Researcher: The target is nitrogen regulatory protein P-II.

Target sequence: MMHFKLIVVMSRTDLTDRIVDAAKAAGATGATVVPGRGTGIHEARTFFGLTLDIQRDISFMLVEEHLTPGILAAIHEGGNFASPGTGIAFALRVDEVAGLESQIPRFKEELEALAKDATPTS

Starting minibinder sequence: SEELEKKMKGMTKEELANHITDTFFRIGDLMDGKDDPDYDKEEAEKEIKELFEEVAEYVKELLKKLIEEN

Computed backbone of the complex, before any changes:
């Protein structure tokens, strides 16, 4: 029985491509990326009177459970998340997939690709 | 949580993404200790867990709306 995790990444927009590329190298088939802007409590620093944008990207990756630790490690390294202000990633448990399979041809293709990509490249 | 569910259902994809971003900012602040400096690390970890649970609900709703576009 296949078990899946949803990896959710929030990162600086300029790091998104590196993060997605690193995740794909570790076994992710792709990512859905959505722009997000903070609207709550946050501090925008001005630089010579200019307000810095705090735009982030939110990336979603549906991955098989056994690949999740390696993909998270690749995301952490590719986004340089040890450095403050770069991003955060976490994995959510996916309890049921049947609705996704019946309604979302794209997720069906990703599931088939994940099964194929579970084979080591070496 | 009934109030949260009503709010989420009325939100656009952009509004949901912005709330997710705000929640991540709050989680980051708690992890850095800015808003909860060393008083009780266990309490900070508990609050972070609650925020992850909240963001998970927002993520689910955002994904449902993204899927419904197709």
């Amino acid at each position: 029985m296949m078990h899946f995790k949803l990896i959710v990444v929030m990162s600086r927009t300029d790091l998104t491509d590196r993060i997605v590329d690193a995740a794909k190298a570790a076994g992710a088939t792709g990512a859905t990326v959505v722009p997000g802007r903070g609207t709550g409590i946050h501090e925008a620093r001005t630089f010579f009177g200019l307000t810095l944008d705090i735009q982030r990207d939110i990336s979603f990756m549906l991955v098989e459970e056994h690949l999740t630790p390696g993909i998270l490690a690749a995301i952490h390294e590719g986004g340089n998340f040890a450095s403050p202000g770069t991003g955060i990633a976490f994995a959510l448990r996916v309890d049921e997939v049947a609705g996704l399979e019946s309604q979302i041809p794209r997720f069906k293709e990703e599931l088939e690709a994940l099964a194929k990509d579970a084979t080591p490249t070496s | 949580s009934e109030e949260l569910e009503k709010k989420m259902k009325g939100m656009t994809k952009e509004e949901l993404a912005n709330h997710i971003t705000d929640t991540f900012f709050r989680i980051g602040d708690l992890m850095d200790g800015k808003d909860d400096p060393d008083y009780d690390k266990e309490e900070a970890e508990k609050e972070i867990k609650e925020l992850f649970e909240e963001v998970a609900e927002y993520v689910k709703e955002l994904l449902k709306k993204l899927i419904e576009e197709n």

Modeller: All structures and binding outcomes here are predicted from models of the complex, not measured.

Researcher: What happens with N18L in the binder's second helix and A56Y in its third?

Modeller: The starting design has no reliable placement on the target, so neither original residue has known contacts. Predicted affinity decreases. Both new side chains are more hydrophobic, but the binder's position stays uncertain, leaving the drop unexplained.

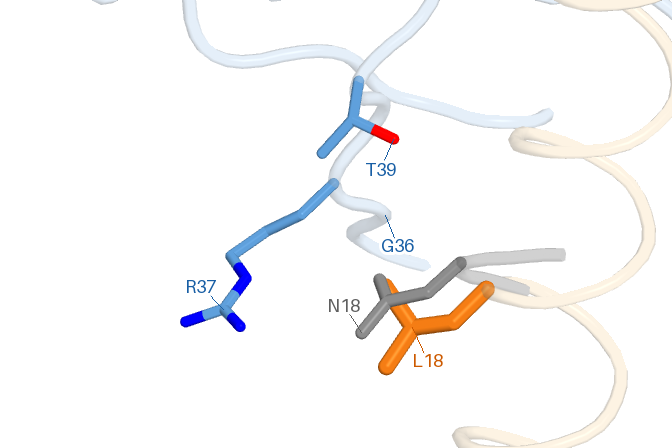
N18L near target G36, R37 and T39, with the old side chain gray, the new one orange and target residues blue. The close-ups each come from a single predicted structure, whose polar contacts are dashed; only those that persist from model to model count as bonds in the text.

Researcher: How about F24K in helix 2 with L62F in helix 3?

Modeller: Again, the original contacts are unknown. This mutant comes out behind in the prediction and has no dependable pose. Swapping an aromatic ring for a charge could remove useful hydrophobic surface, but the bulkier F62 could also be responsible.

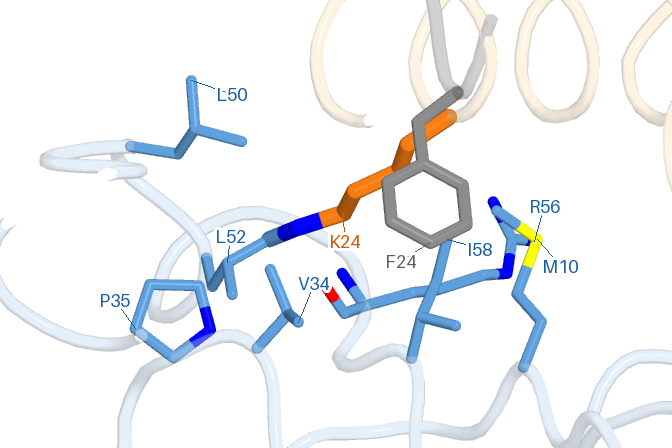
F24K with target M10, V34, R56 and I58, the old binder overlaid on the new pose.

Researcher: And reversing the charge in helix 2 with D22R, alongside L62E?

Modeller: Neither D22 nor L62 has an established partner. The modelled interface deteriorates. The binder remains unsettled, so no contact tells us which charge change matters.

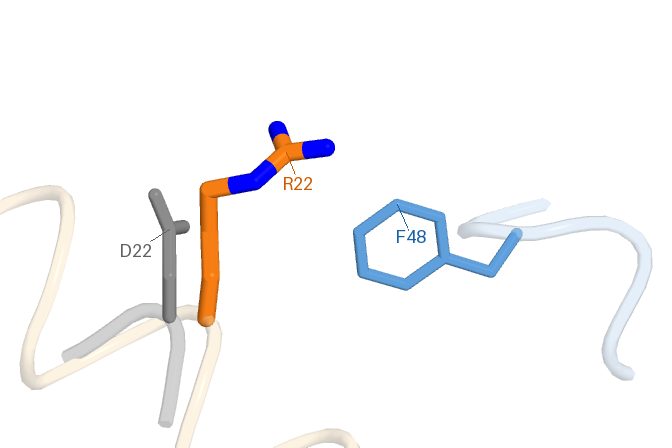
D22R with target F48, the old binder overlaid on the new pose.

Researcher: What about T21D and F25L, a turn apart in helix 2?

Modeller: What T21 and F25 touch is uncertain too. The pair is predicted to be harmful. It adds a charge and removes a ring on one helix face, but without a trustworthy pose I cannot blame either.

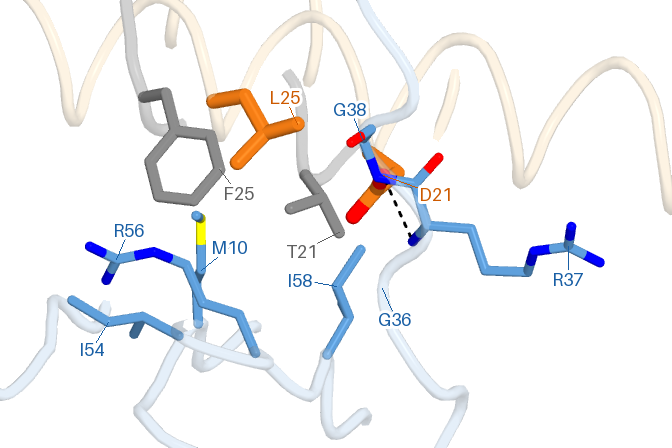
T21D and F25L with target M10, G36, R37, G38, I54, R56 and I58.

Researcher: What does F52L do alone?

Modeller: F52, in helix 3, has no assignable contacts. Predicted affinity stays about the same. The binder still lacks a clear placement, so this says little about the ring's value.

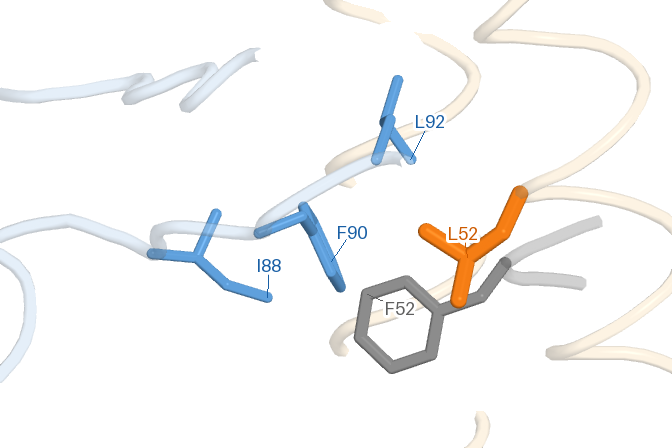
F52L with target I88, F90 and L92.

Researcher: Suppose we combine F24M with V59A.

Modeller: These replace hydrophobic residues in helices 2 and 3 whose partners are unknown. The pair is predicted to be harmless, though it brings no gain. Both positions stay nonpolar, and the pose stays unresolved.

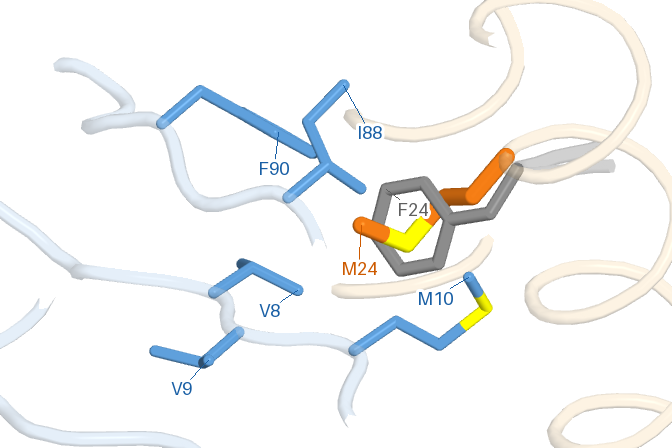
F24M with target V8, M10, I88 and F90.

Researcher: And a larger residue at 59, with V59I?

Modeller: With V59's contacts still undefined, the mutant comes out roughly level in the prediction. An extra carbon does not settle the binder on the target.

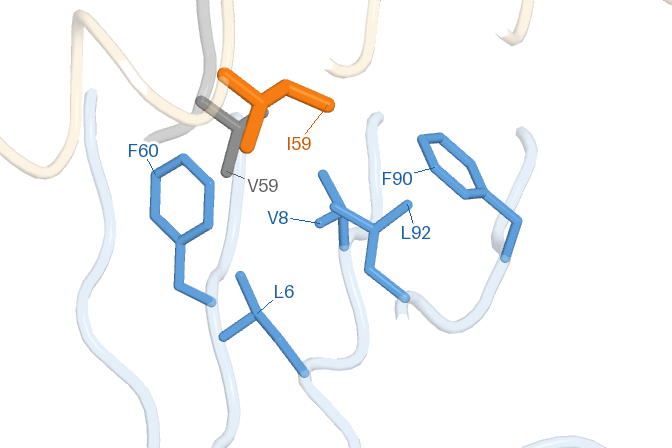
V59I with target L6, V8, F60, F90 and L92.

Researcher: What if T21D is paired with N18Y?

Modeller: Neither original helix 2 residue can be placed against the target. Predicted affinity decreases, and the pose remains unreliable. Both mutants containing D21 fall behind, which casts suspicion on that charge without isolating it. The starting design remains the running best.

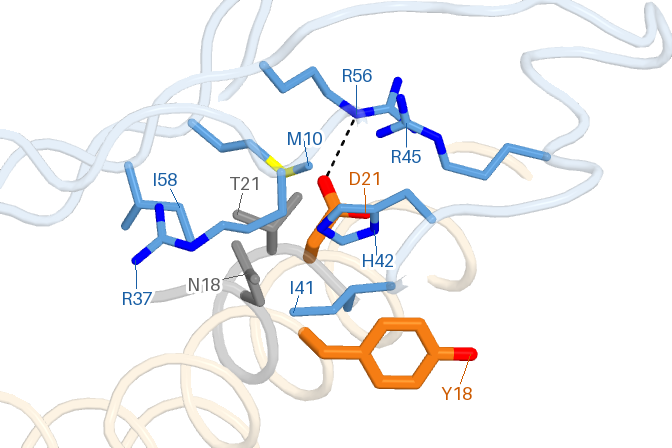
N18Y and T21D with target M10, R37, H42, R56 and I58.

Researcher: How do G28M and M31R fare, farther along helix 2?

Modeller: G28 has no side chain, and neither it nor M31 has known contacts. The modelled interface improves greatly, and this becomes the running best. The binder now has a credible pose: M28 rests against target G85, G87 and I88, while R31 only grazes G87 and I88. Methionine may fill space beside those target glycines, and replacing glycine may steady the helix, but the two mutations are never separated.

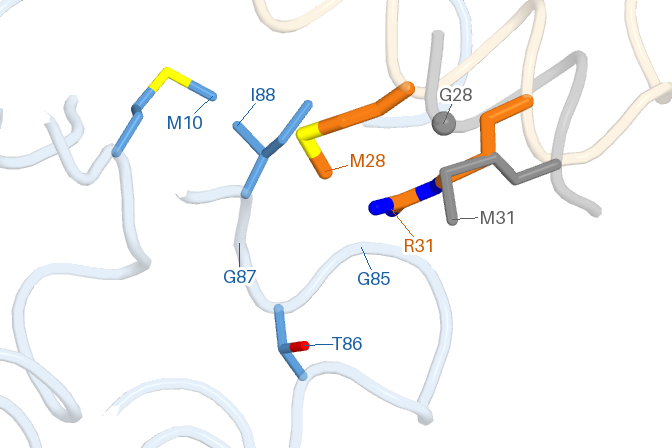
G28M and M31R with target M10, G85, T86, G87 and I88.

Researcher: From there, what about N18D and N70D?

Modeller: Binder N18 lies against target R37 and hydrogen-bonds to its backbone. N70, at the binder's tail, touches target L114. Predicted affinity decreases sharply. D18 bonds to the backbone of target G38 instead, and D70 has no lasting contact. Binder T21 and D22 gain contacts around target G36 and G38, but T21 loses target R56, and binder F25 loses target G38 and G40. The shifted helix or the released tail could account for the drop.

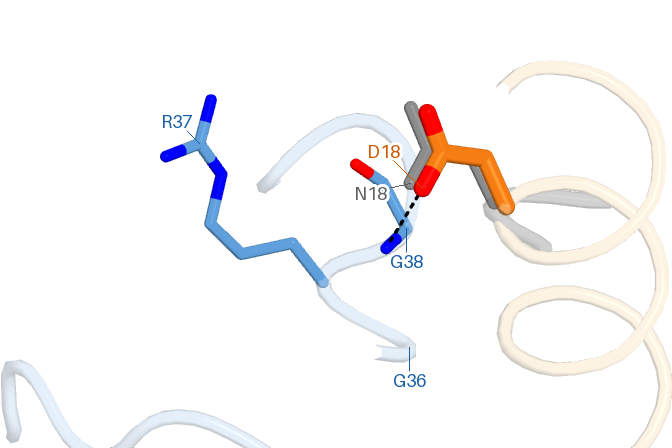
N18D with target G36, R37 and G38.

Researcher: What do T21V and D22N do to the running best?

Modeller: Binder T21 sits against target M10, G36, R37 and R56, and binder D22 hydrogen-bonds to the backbone of target T39. The mutant comes out ahead in the prediction, so both mutations carry forward. V21 keeps threonine's contacts and adds target I58. N22 keeps the backbone bond and touches target G38, while binder L66 reaches target L114. Replacing a hydroxyl with a methyl plausibly suits the nonpolar M10 and I58, though removing the charge at 22 may also contribute.

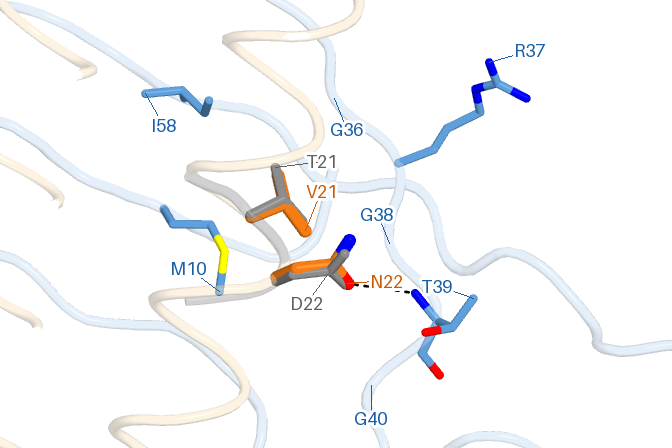
T21V and D22N with target M10, G36, R37, G38, T39 and I58.

Researcher: And N18D by itself on this background?

Modeller: N18 still contacts target R37 and bonds to its backbone. Predicted affinity hardly changes, so N18 stays. D18 preserves both interactions and adds a salt bridge to R37, while binder L66 loses target L114. The cost of stripping water from the charges may offset the bridge. This makes N70D the stronger suspect in the earlier drop, although the backgrounds differ.

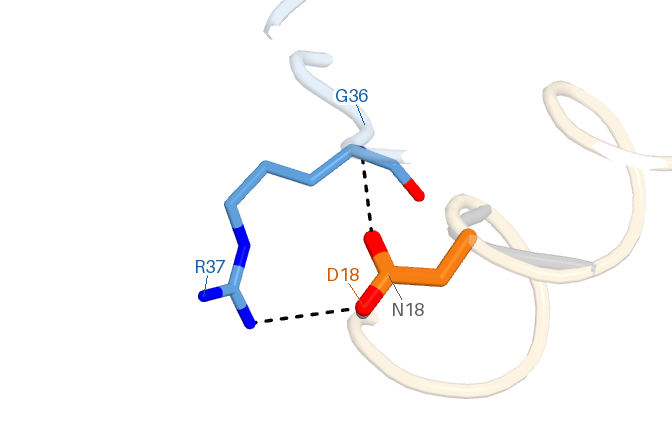
N18D with target G36 and R37.

Researcher: What about lengthening the amide at 22, with N22Q?

Modeller: N22 touches target G38 and bonds to the T39 backbone. The change is predicted to be harmless but no better, and is not kept. Q22 retains the bond and leans on T39 instead of G38, and binder M28 picks up target M10. Either amide seems able to reach this loop.

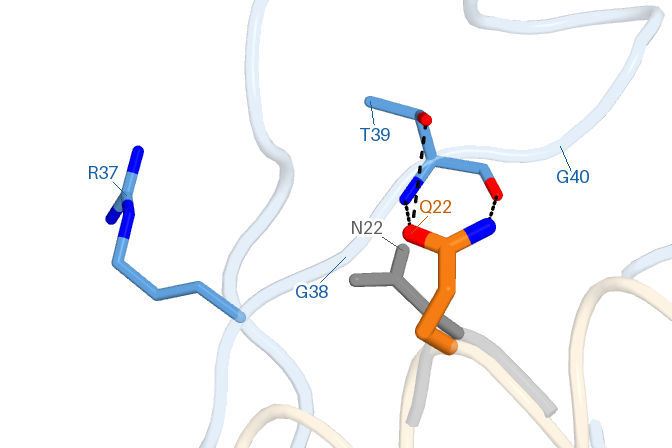
N22Q with target R37, G38, T39 and G40.

Researcher: What happens with F24R and F52M together?

Modeller: Binder F24 nestles against target V8, M10, I88 and F90, and binder F52 also touches F90. The modelled interface deteriorates severely. The binder no longer has a reliable pose. Burying arginine's charge in that hydrophobic patch is a likely cause, though losing the ring at 52 may add to it.

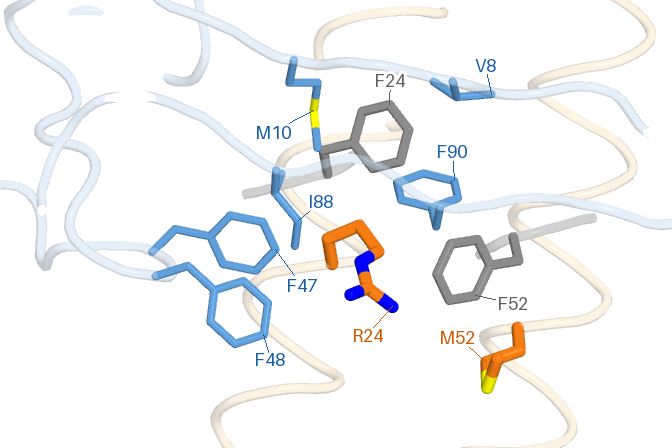
F24R and F52M with target V8, M10, I88 and F90.

Researcher: And F24V with E14Y?

Modeller: F24 covers that same patch, while E14, earlier in helix 2, makes no steady target contact. This mutant comes out behind in the prediction. Y14 finds no partner either, and V24 touches only target M10. Binder V59 gains target L92, and binder L66 loses target L114. Valine is probably too short to cover the patch, though an effect of Y14 cannot be excluded.

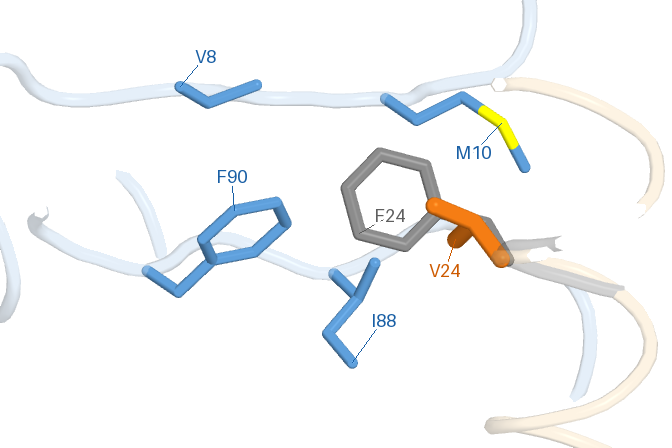
F24V with target V8, M10, I88 and F90.

Researcher: What about F24L alone?

Modeller: It replaces the same ring against target V8, M10, I88 and F90. Predicted affinity increases, making this the running best. L24 holds M10, I88 and F90, although both it and binder V59 are now out of contact with V8. The contacts alone do not explain the gain. Leucine may fit more comfortably than a rigid ring while reaching farther than valine.

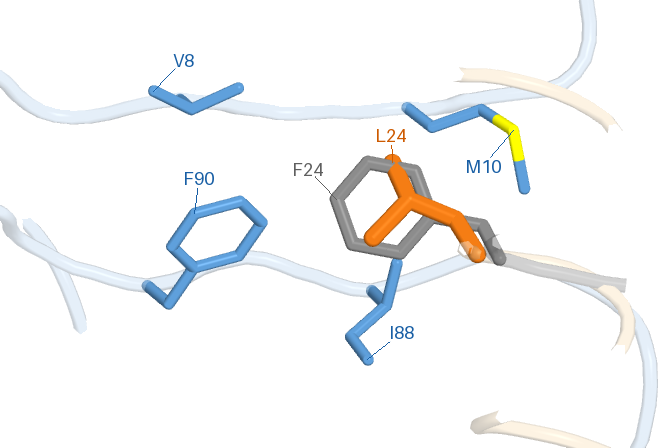
F24L with target V8, M10, I88 and F90.

Researcher: How do N18E and F52Y compare with that?

Modeller: Binder N18 bonds to the backbone of target R37, and binder F52 lies against target F90. The modelled interface is about as good as before, and neither mutation is kept. E18 hydrogen-bonds to target T39 instead, Y52 still meets F90, and binder F25 loses target G38. One polar contact seems to replace another while the aromatic packing survives.

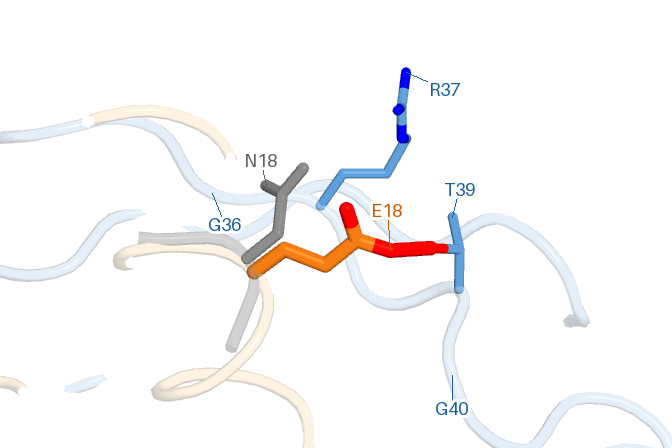
N18E with target G36, R37, T39 and G40.

Researcher: Which design is best overall?

Modeller: The one carrying T21V, D22N, F24L, G28M and M31R. It comes out far ahead of the start in the prediction, with a confidently modelled interface.

Final sequence: SEELEKKMKGMTKEELANHIVNTLFRIMDLRDGKDDPDYDKEEAEKEIKELFEEVAEYVKELLKKLIEEN

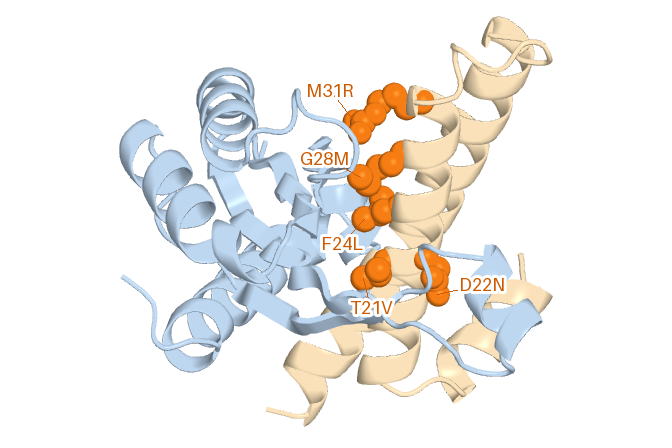
The whole final complex, with the target pale blue, the binder pale orange and side chains that differ from the start shown as orange spheres.

Researcher: So what does this target want from a binder?

Modeller: The predictions favor a hydrophobic helix face laid across the target's strands. Binder V21 meets target M10 and I58, L24 meets M10, I88 and F90, F25 meets M10, I54 and R56, and M28 meets G85, G87 and I88. A medium-sized nonpolar residue does best at 24. M28 arrives together with R31, which makes no firm contact.

At the edge, the predictions favor polar residues at binder positions 18 and 22 that can hydrogen-bond with the target's R37 to T39 stretch, and several serve about equally. Helix 3 extends the nonpolar surface: binder F52 and V55 meet target F90, V59, L62 and L63 meet F60, and L63 and I67 meet F107, though most of these are not examined singly.

The predictions argue against a charge at 21 or 24, a side chain as short as valine at 24, and an acid at 70 beside target L114. Each of those warnings rests on paired mutations, so each remains an inference.